Minibinder variants against bacterial ribosomal protein bL9

The starting design is a 64-residue, three-helix minibinder that lays its first and third helices against a long helix of the target, bacterial large ribosomal subunit protein bL9. All structures and binding outcomes here are computer predictions, not measurements.

Target sequence: MKVILLEPLENLGDVGQVVDVKPGYARNYLLPRGLAVLATESNLKALEARIRAQAKRLAERKAEAERLKEILENLTLTIPVRAGETKIYGSVTAKDIAEALSRQHGVTIDPKRLALEKPIKELGEYVLTYKPHPEVPIQLKVSVVAQE

Starting sequence: SEEEILALYFAILDAASATVEEYGFKKGTKILEKEEEEARKGPDDVYANFSVLMKLFIKFLRKQ

Binder helix 1 follows the target helix from Asn43 to Arg61, with binder Asp14 and Glu21 forming salt bridges to its arginines. Helix 3 covers target Leu47, Ile51 and Ala55 and reaches a neighbouring patch around target Leu6 and Val37. At the start of helix 2, binder Phe25 and Lys26 make backbone hydrogen bonds with target Glu135. Each trial is compared with the parent sequence, meaning the best design up to that point.

1. F57L/F60Y changes two helix 3 rings: Phe57, which rests on target Gln54, and Phe60, which covers target Ile51 and Arg52. The variant is predicted to bind worse and is set aside. It has no reliable modelled position, so contacts cannot show which swap is responsible.

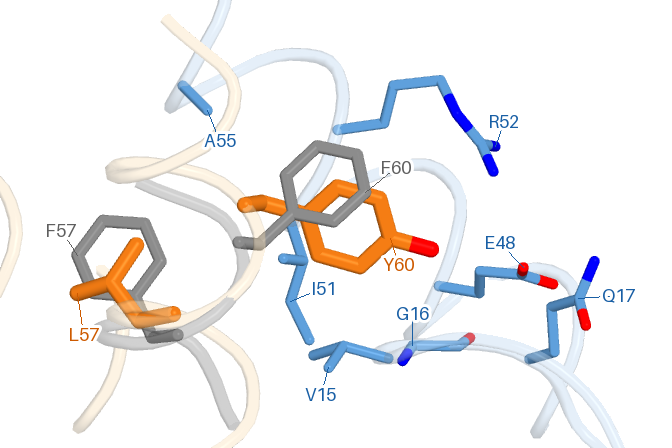
F57L/F60Y overlaid on the parent pose near target Ile51, Arg52 and Ala55, with old side chains gray, new ones orange and target residues blue. Dashes in these pictures mark polar contacts in a single prediction; a bond that most other predictions lack is treated as absent in the text.

2. K27Y/V52Y/L56H replaces Lys27, which grazes target Glu135; Val52, which sits on target Leu6 and Val37; and Leu56, which meets target Gly16 and Ile51. Predicted binding is far worse, and the parent sequence stays. No dependable pose emerges, but bulkier or more polar groups may fit poorly where two aliphatic side chains lay.

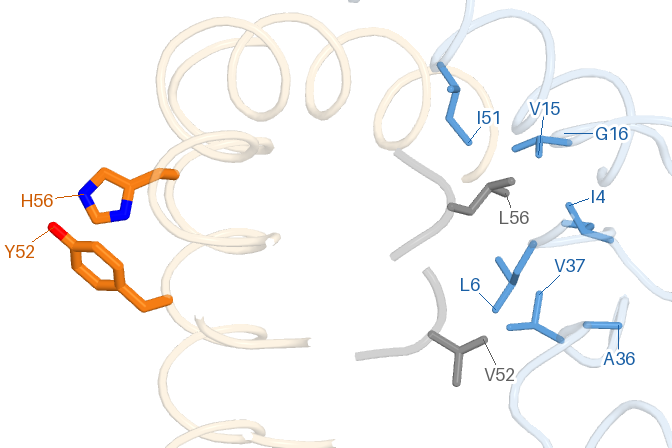
V52Y and L56H on the parent pose, with target Leu6, Gly16, Val37 and Ile51.

3. G24N adds a side chain to a loop glycine that lightly brushes target His133, Pro134 and Glu135. The swap is predicted to weaken binding and is dropped. The variant's placement is uncertain; perhaps the turn between helices 1 and 2 needs glycine's flexibility or small size.

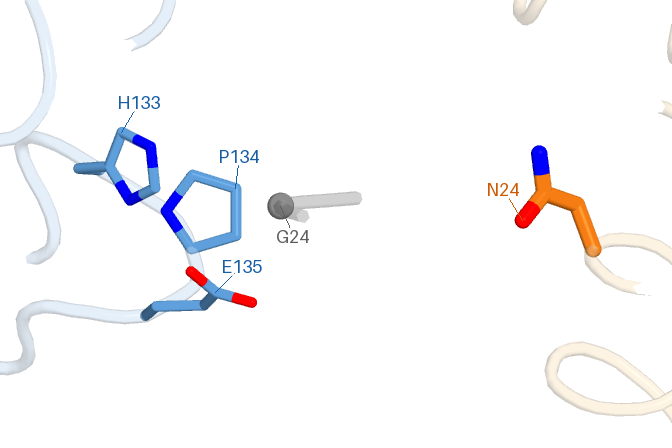
G24N on the parent pose, beside target His133, Pro134 and Glu135.

4. F57Y/F60Y/K63S adds hydroxyls to the rings lying against target Gln54, Ile51 and Arg52, and shortens binder Lys63, which has no consistent partner. This variant is predicted to bind worse and is not kept. Its pose is unresolved. As in trial 1, both rings change together, so neither can be singled out.

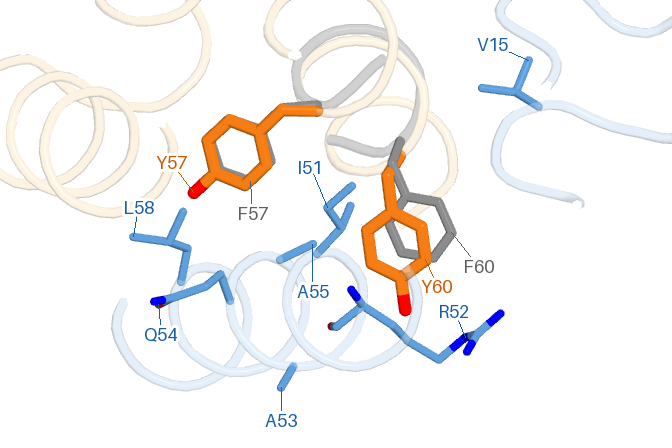
F57Y and F60Y on the parent pose, near target Ile51, Arg52 and Gln54.

5. D14R reverses the charge of a helix 1 residue that forms a salt bridge with target Arg50 and a hydrogen bond with target Gln54. Predicted binding weakens, so Asp14 stays. The new contacts cannot be assigned, but the likely cost is exchanging an attraction to Arg50 for a repulsion.

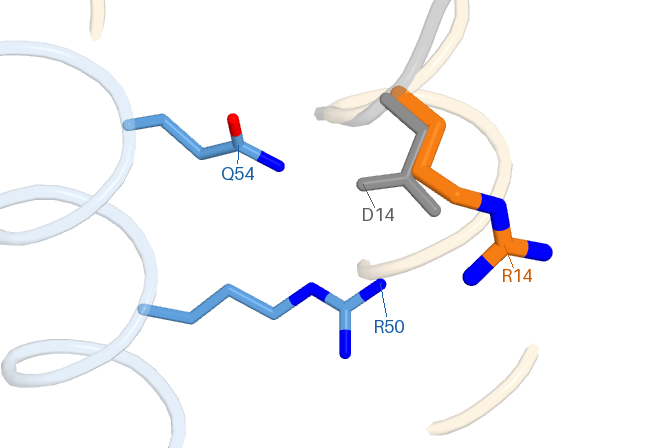
D14R on the parent pose, with target Arg50 and Gln54.

6. Y9Q/V52L alters Tyr9, on target Leu47, and Val52, on target Leu6 and Val37. The pair is predicted to strengthen binding, and both swaps enter the parent sequence. Gln9 still meets Leu47, while Leu52 keeps valine's partners and adds target Ile4. Binder Leu13 also reaches target Gln54, and binder Lys55 forms a salt bridge with target Glu7. Leucine may fill the hydrophobic patch more fully, though its effect cannot be separated from that of Gln9.

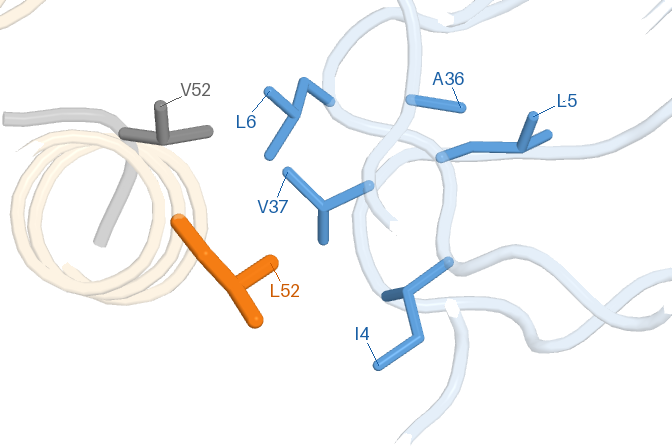
V52L with target Ile4, Leu6 and Val37.

7. R40E reverses a helix 2 charge that makes only glancing contact with target Glu7. The variant is predicted to bind far worse, and Arg40 is retained. There is no trustworthy pose, and so faint a contact does not explain the size of the loss. Repulsion from Glu7 is plausible, since charges interact without touching.

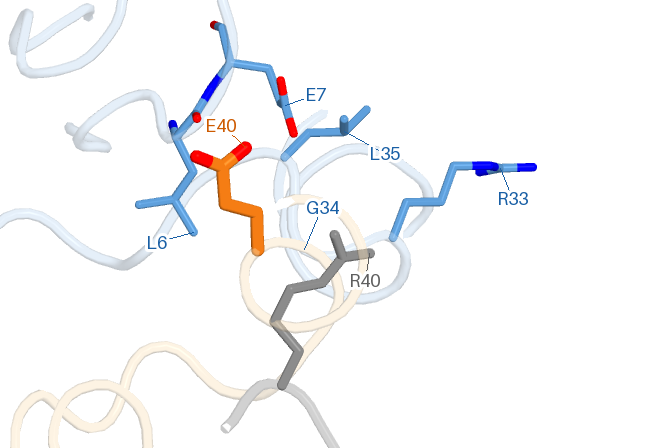
R40E on the parent pose, near target Leu6, Glu7 and Arg33.

8. L13I/V20F/F25Y changes Leu13, on target Arg50, Ile51 and Gln54; Val20, on target Leu58; and Phe25, which spans target Leu58, Ala59, Lys62, His133 and Glu135. Predicted binding is about the same, and the parent sequence stands. Ile13 trades Gln54 for target Leu47, Phe20 stays on Leu58, and Tyr25 keeps only the backbone hydrogen bond to Glu135. Binder Lys26 loses its own bond there. Either this end of the interface is tolerant or the swaps offset one another.

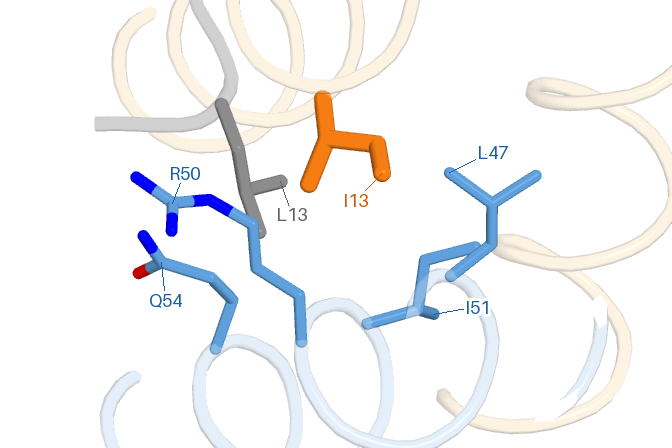
L13I among target Leu47, Arg50, Ile51 and Gln54.

9. L53V shortens a helix 3 side chain that leans on target Leu47. It is predicted to strengthen binding greatly and is carried forward. Val53 still touches Leu47, and the changes appear elsewhere: binder Ile5, Tyr47 and Ala48 now meet target Val37, Val15 and Leu6, respectively. Binder Leu52 and Lys55 leave that leucine, and Asp14 loses its hydrogen bond to target Gln54. The smaller residue probably lets the binder settle into a better overall fit.

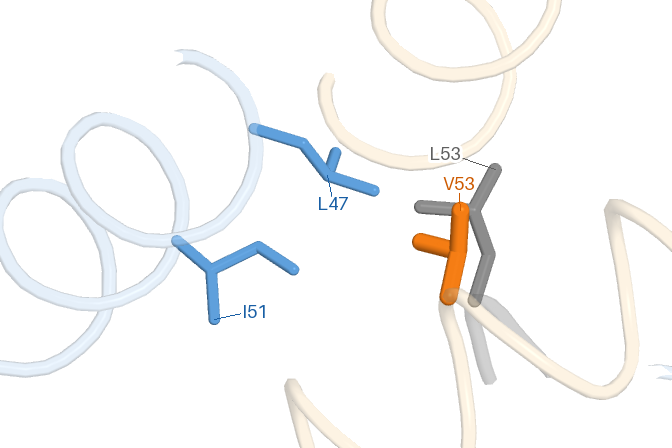
L53V with target Leu47 and Ile51, the earlier binder overlaid on the new pose.

10. L6F enlarges the binder's Leu6, which lies against target Asn43. The variant is predicted to bind worse, so leucine remains. The ring keeps Asn43 and adds target Ala46, but binder Phe10 loses that alanine, Ile5 leaves target Val37, and Glu2 loses a backbone hydrogen bond with Asn43. The extra bulk seems to displace its neighbours.

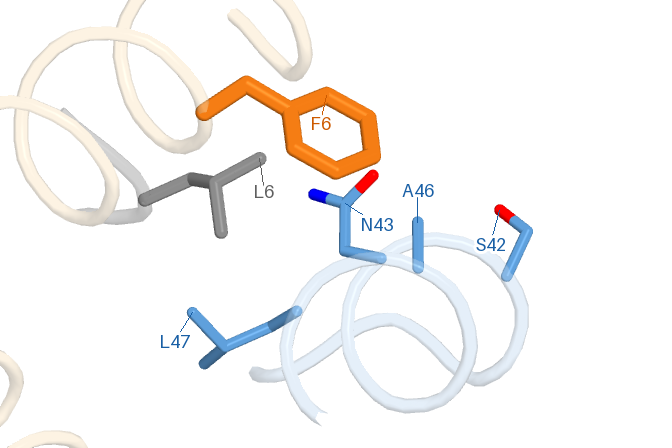
L6F beside target Asn43, Ala46 and Leu47.

11. Q64N trims the binder's last residue, which touches target Ala55 and Ala59. Predicted binding is essentially unchanged, and the swap is not adopted. Asn64 retains only Ala59, and binder Phe25 slips off target His133, suggesting that neither lost contact contributes much.

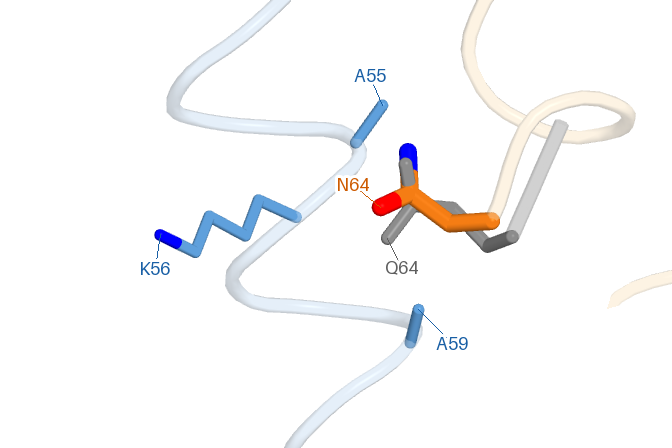
Q64N near target Ala55, Lys56 and Ala59.

12. D44P/D45V/K55R replaces two aspartates that skim target Leu6, along with Lys55, which now has no stable partner. The variant is predicted to bind better and becomes the parent sequence. Val45 sits against that leucine, Arg55 donates a hydrogen bond to the backbone of target Gly16, and Pro44 remains peripheral. Valine should suit a nonpolar neighbour better than aspartate does, and proline often fits at the start of a helix, but no single swap can be credited.

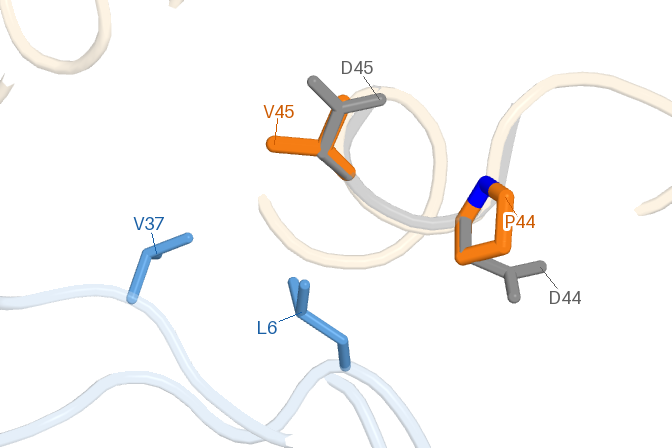
D44P and D45V with target Leu6 and Val37.

13. Y23F/L52F changes Tyr23, in marginal contact with target Pro134, and Leu52, now seated on target Ile4 and Val18. The pair is predicted to weaken binding sharply and is discarded. No clear pose is available. Together with Tyr52 in trial 2, this suggests that a ring is too large here, although both trials include other swaps.

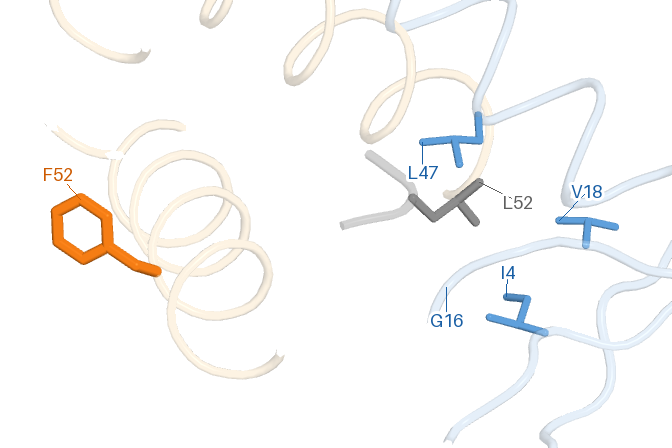
L52F on the parent pose, among target Ile4, Gly16, Val18 and Leu47.

14. A48I puts a branched side chain where Ala48 meets target Leu6. Predicted binding is far worse, and alanine stays. The variant cannot be placed reliably, but helix 3 probably passes too close to the target's loop to admit isoleucine.

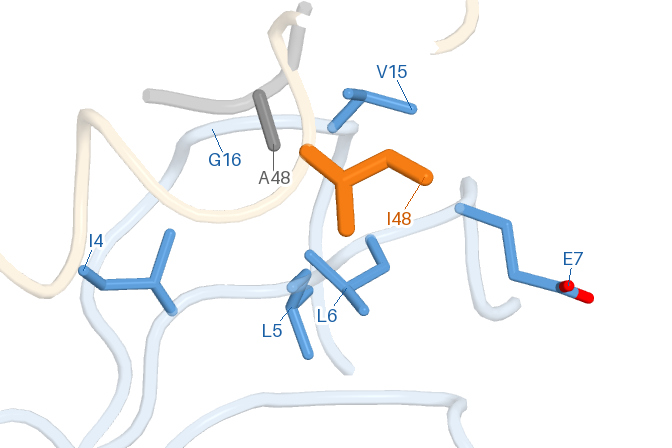
A48I on the parent pose, near target Ile4, Leu6 and Val15.

15. F10Y/A48Q/V53Y enlarges Phe10, on target Ala46, Leu47 and Arg50; Ala48, on target Leu6; and Val53, on target Leu47. The variant is predicted to bind far worse, leaving the parent sequence in place. Tyr10 loses Ala46, Gln48 moves to target Val37, and Tyr53 moves to target Ile51. Bulk at 48 and 53 may push the binder out of its seat, which would agree with trials 9 and 14, though Tyr10 could contribute.

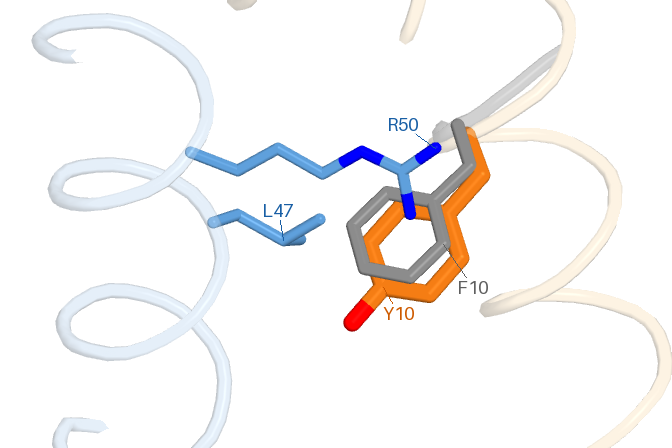
F10Y with target Leu47 and Arg50, the earlier binder overlaid on the new pose.

16. G24N/F60V combines the loop swap beside target His133 to Glu135 with a smaller replacement for Phe60, on target Ile51 and Arg52. Predicted binding falls steeply, and neither swap is kept. The pose is too uncertain to explain why. G24N was already unfavourable alone in an earlier parent sequence, and valine's short reach and low helix preference may add to the cost.

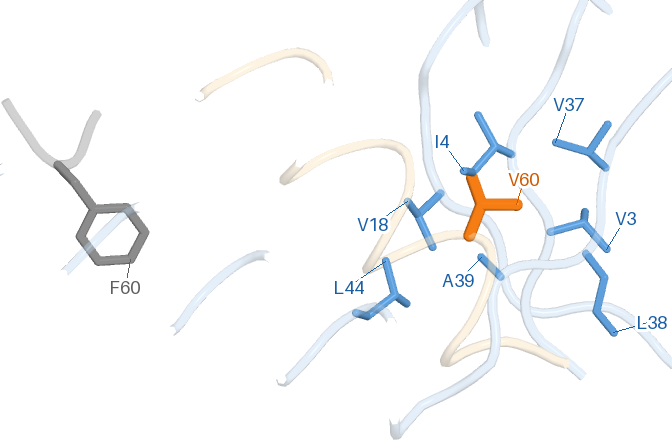
F60V on the parent pose, with target Ile4, Val18, Val37 and Leu44 drawn.

17. Q9F/L56F places rings at Gln9, on target Leu47, and Leu56, on target Ile51. The variant is predicted to bind far worse and is set aside. Both positions keep their partners, Phe9 adds target Ile4, and further contacts form elsewhere, while binder Phe25 leaves target His133. These contacts do not account for the result; crowding is one possibility.

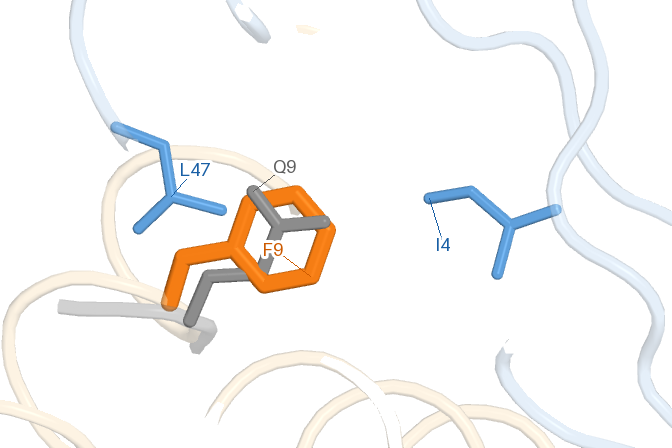
Q9F with target Ile4 and Leu47.

18. F60Q exchanges the ring on target Ile51 and Arg52 for a flexible polar side chain. Predicted binding holds about level, and the parent sequence keeps Phe60. Gln60 touches both partners and target Ala55. Binder Asp14 and Ser17 gain hydrogen bonds to target Gln54, while Phe25 loses much of its packing. A ring therefore appears unnecessary at 60, which points tentatively to position 57 as a cause of the losses in trials 1 and 4.

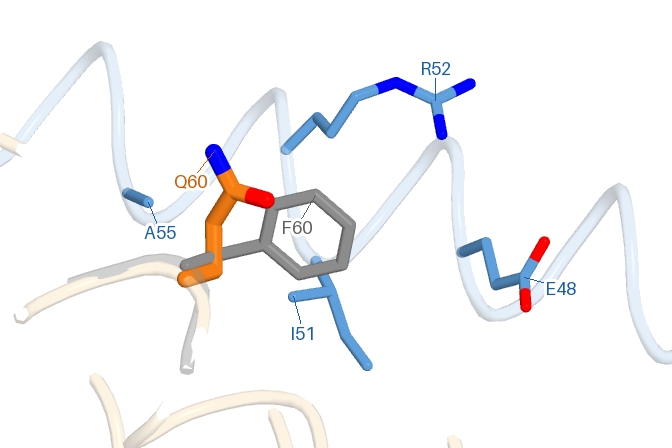
F60Q among target Glu48, Ile51, Arg52 and Ala55.

The best design in the series is the one from trial 12. It carries Y9Q/D44P/D45V/V52L/L53V/K55R and is predicted to bind far better than the start, with a confidently modelled interface.

Final sequence: SEEEILALQFAILDAASATVEEYGFKKGTKILEKEEEEARKGPPVVYANFSLVMRLFIKFLRKQ

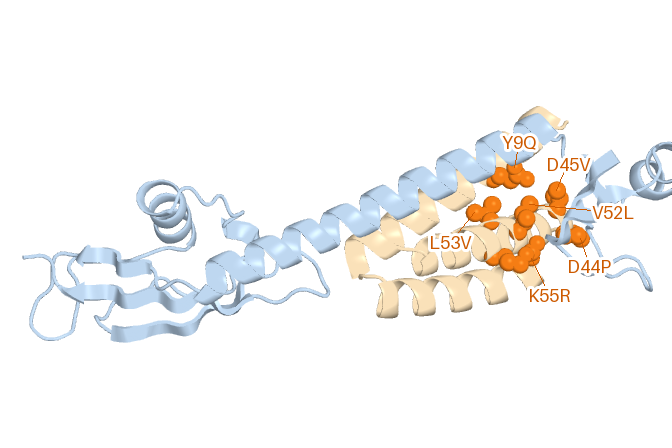
The whole final complex, with the target pale blue, the binder pale orange and side chains that differ from the start shown as orange spheres.

The predictions favor a binder that covers target Leu47, Ile51 and Leu58 on the long helix, along with the adjoining patch of Ile4, Leu6, Val15, Val18 and Val37, using nonpolar side chains of closely matched size. The clearest evidence comes from single swaps in the binder: valine is preferred to leucine at 53, alanine to isoleucine at 48, and leucine to phenylalanine at 6. Combined swaps give less direct support to binder Gln9, Leu52, Leu56 and Phe57, and to Pro44 and Val45 with an Arg55 that reaches the target backbone. Binder Phe10, Leu13 and Phe25 supply broad packing in the final model, though none is varied alone.

Around this core, the predictions favor complementary charges, with binder Asp14 facing target Arg50 and binder Arg40 near target Glu7. Binder Glu21 pairs with target Arg57 and Arg61, but its importance is untested. Glycine is preferred to asparagine at binder position 24, while position 60 accepts glutamine and 64 accepts asparagine. The changes to avoid are charge reversals at 14 and 40, added bulk at 6, 48 and 53, and probably rings at 52 and 56. On this surface, a larger side chain can gain a contact while predicted binding gets worse.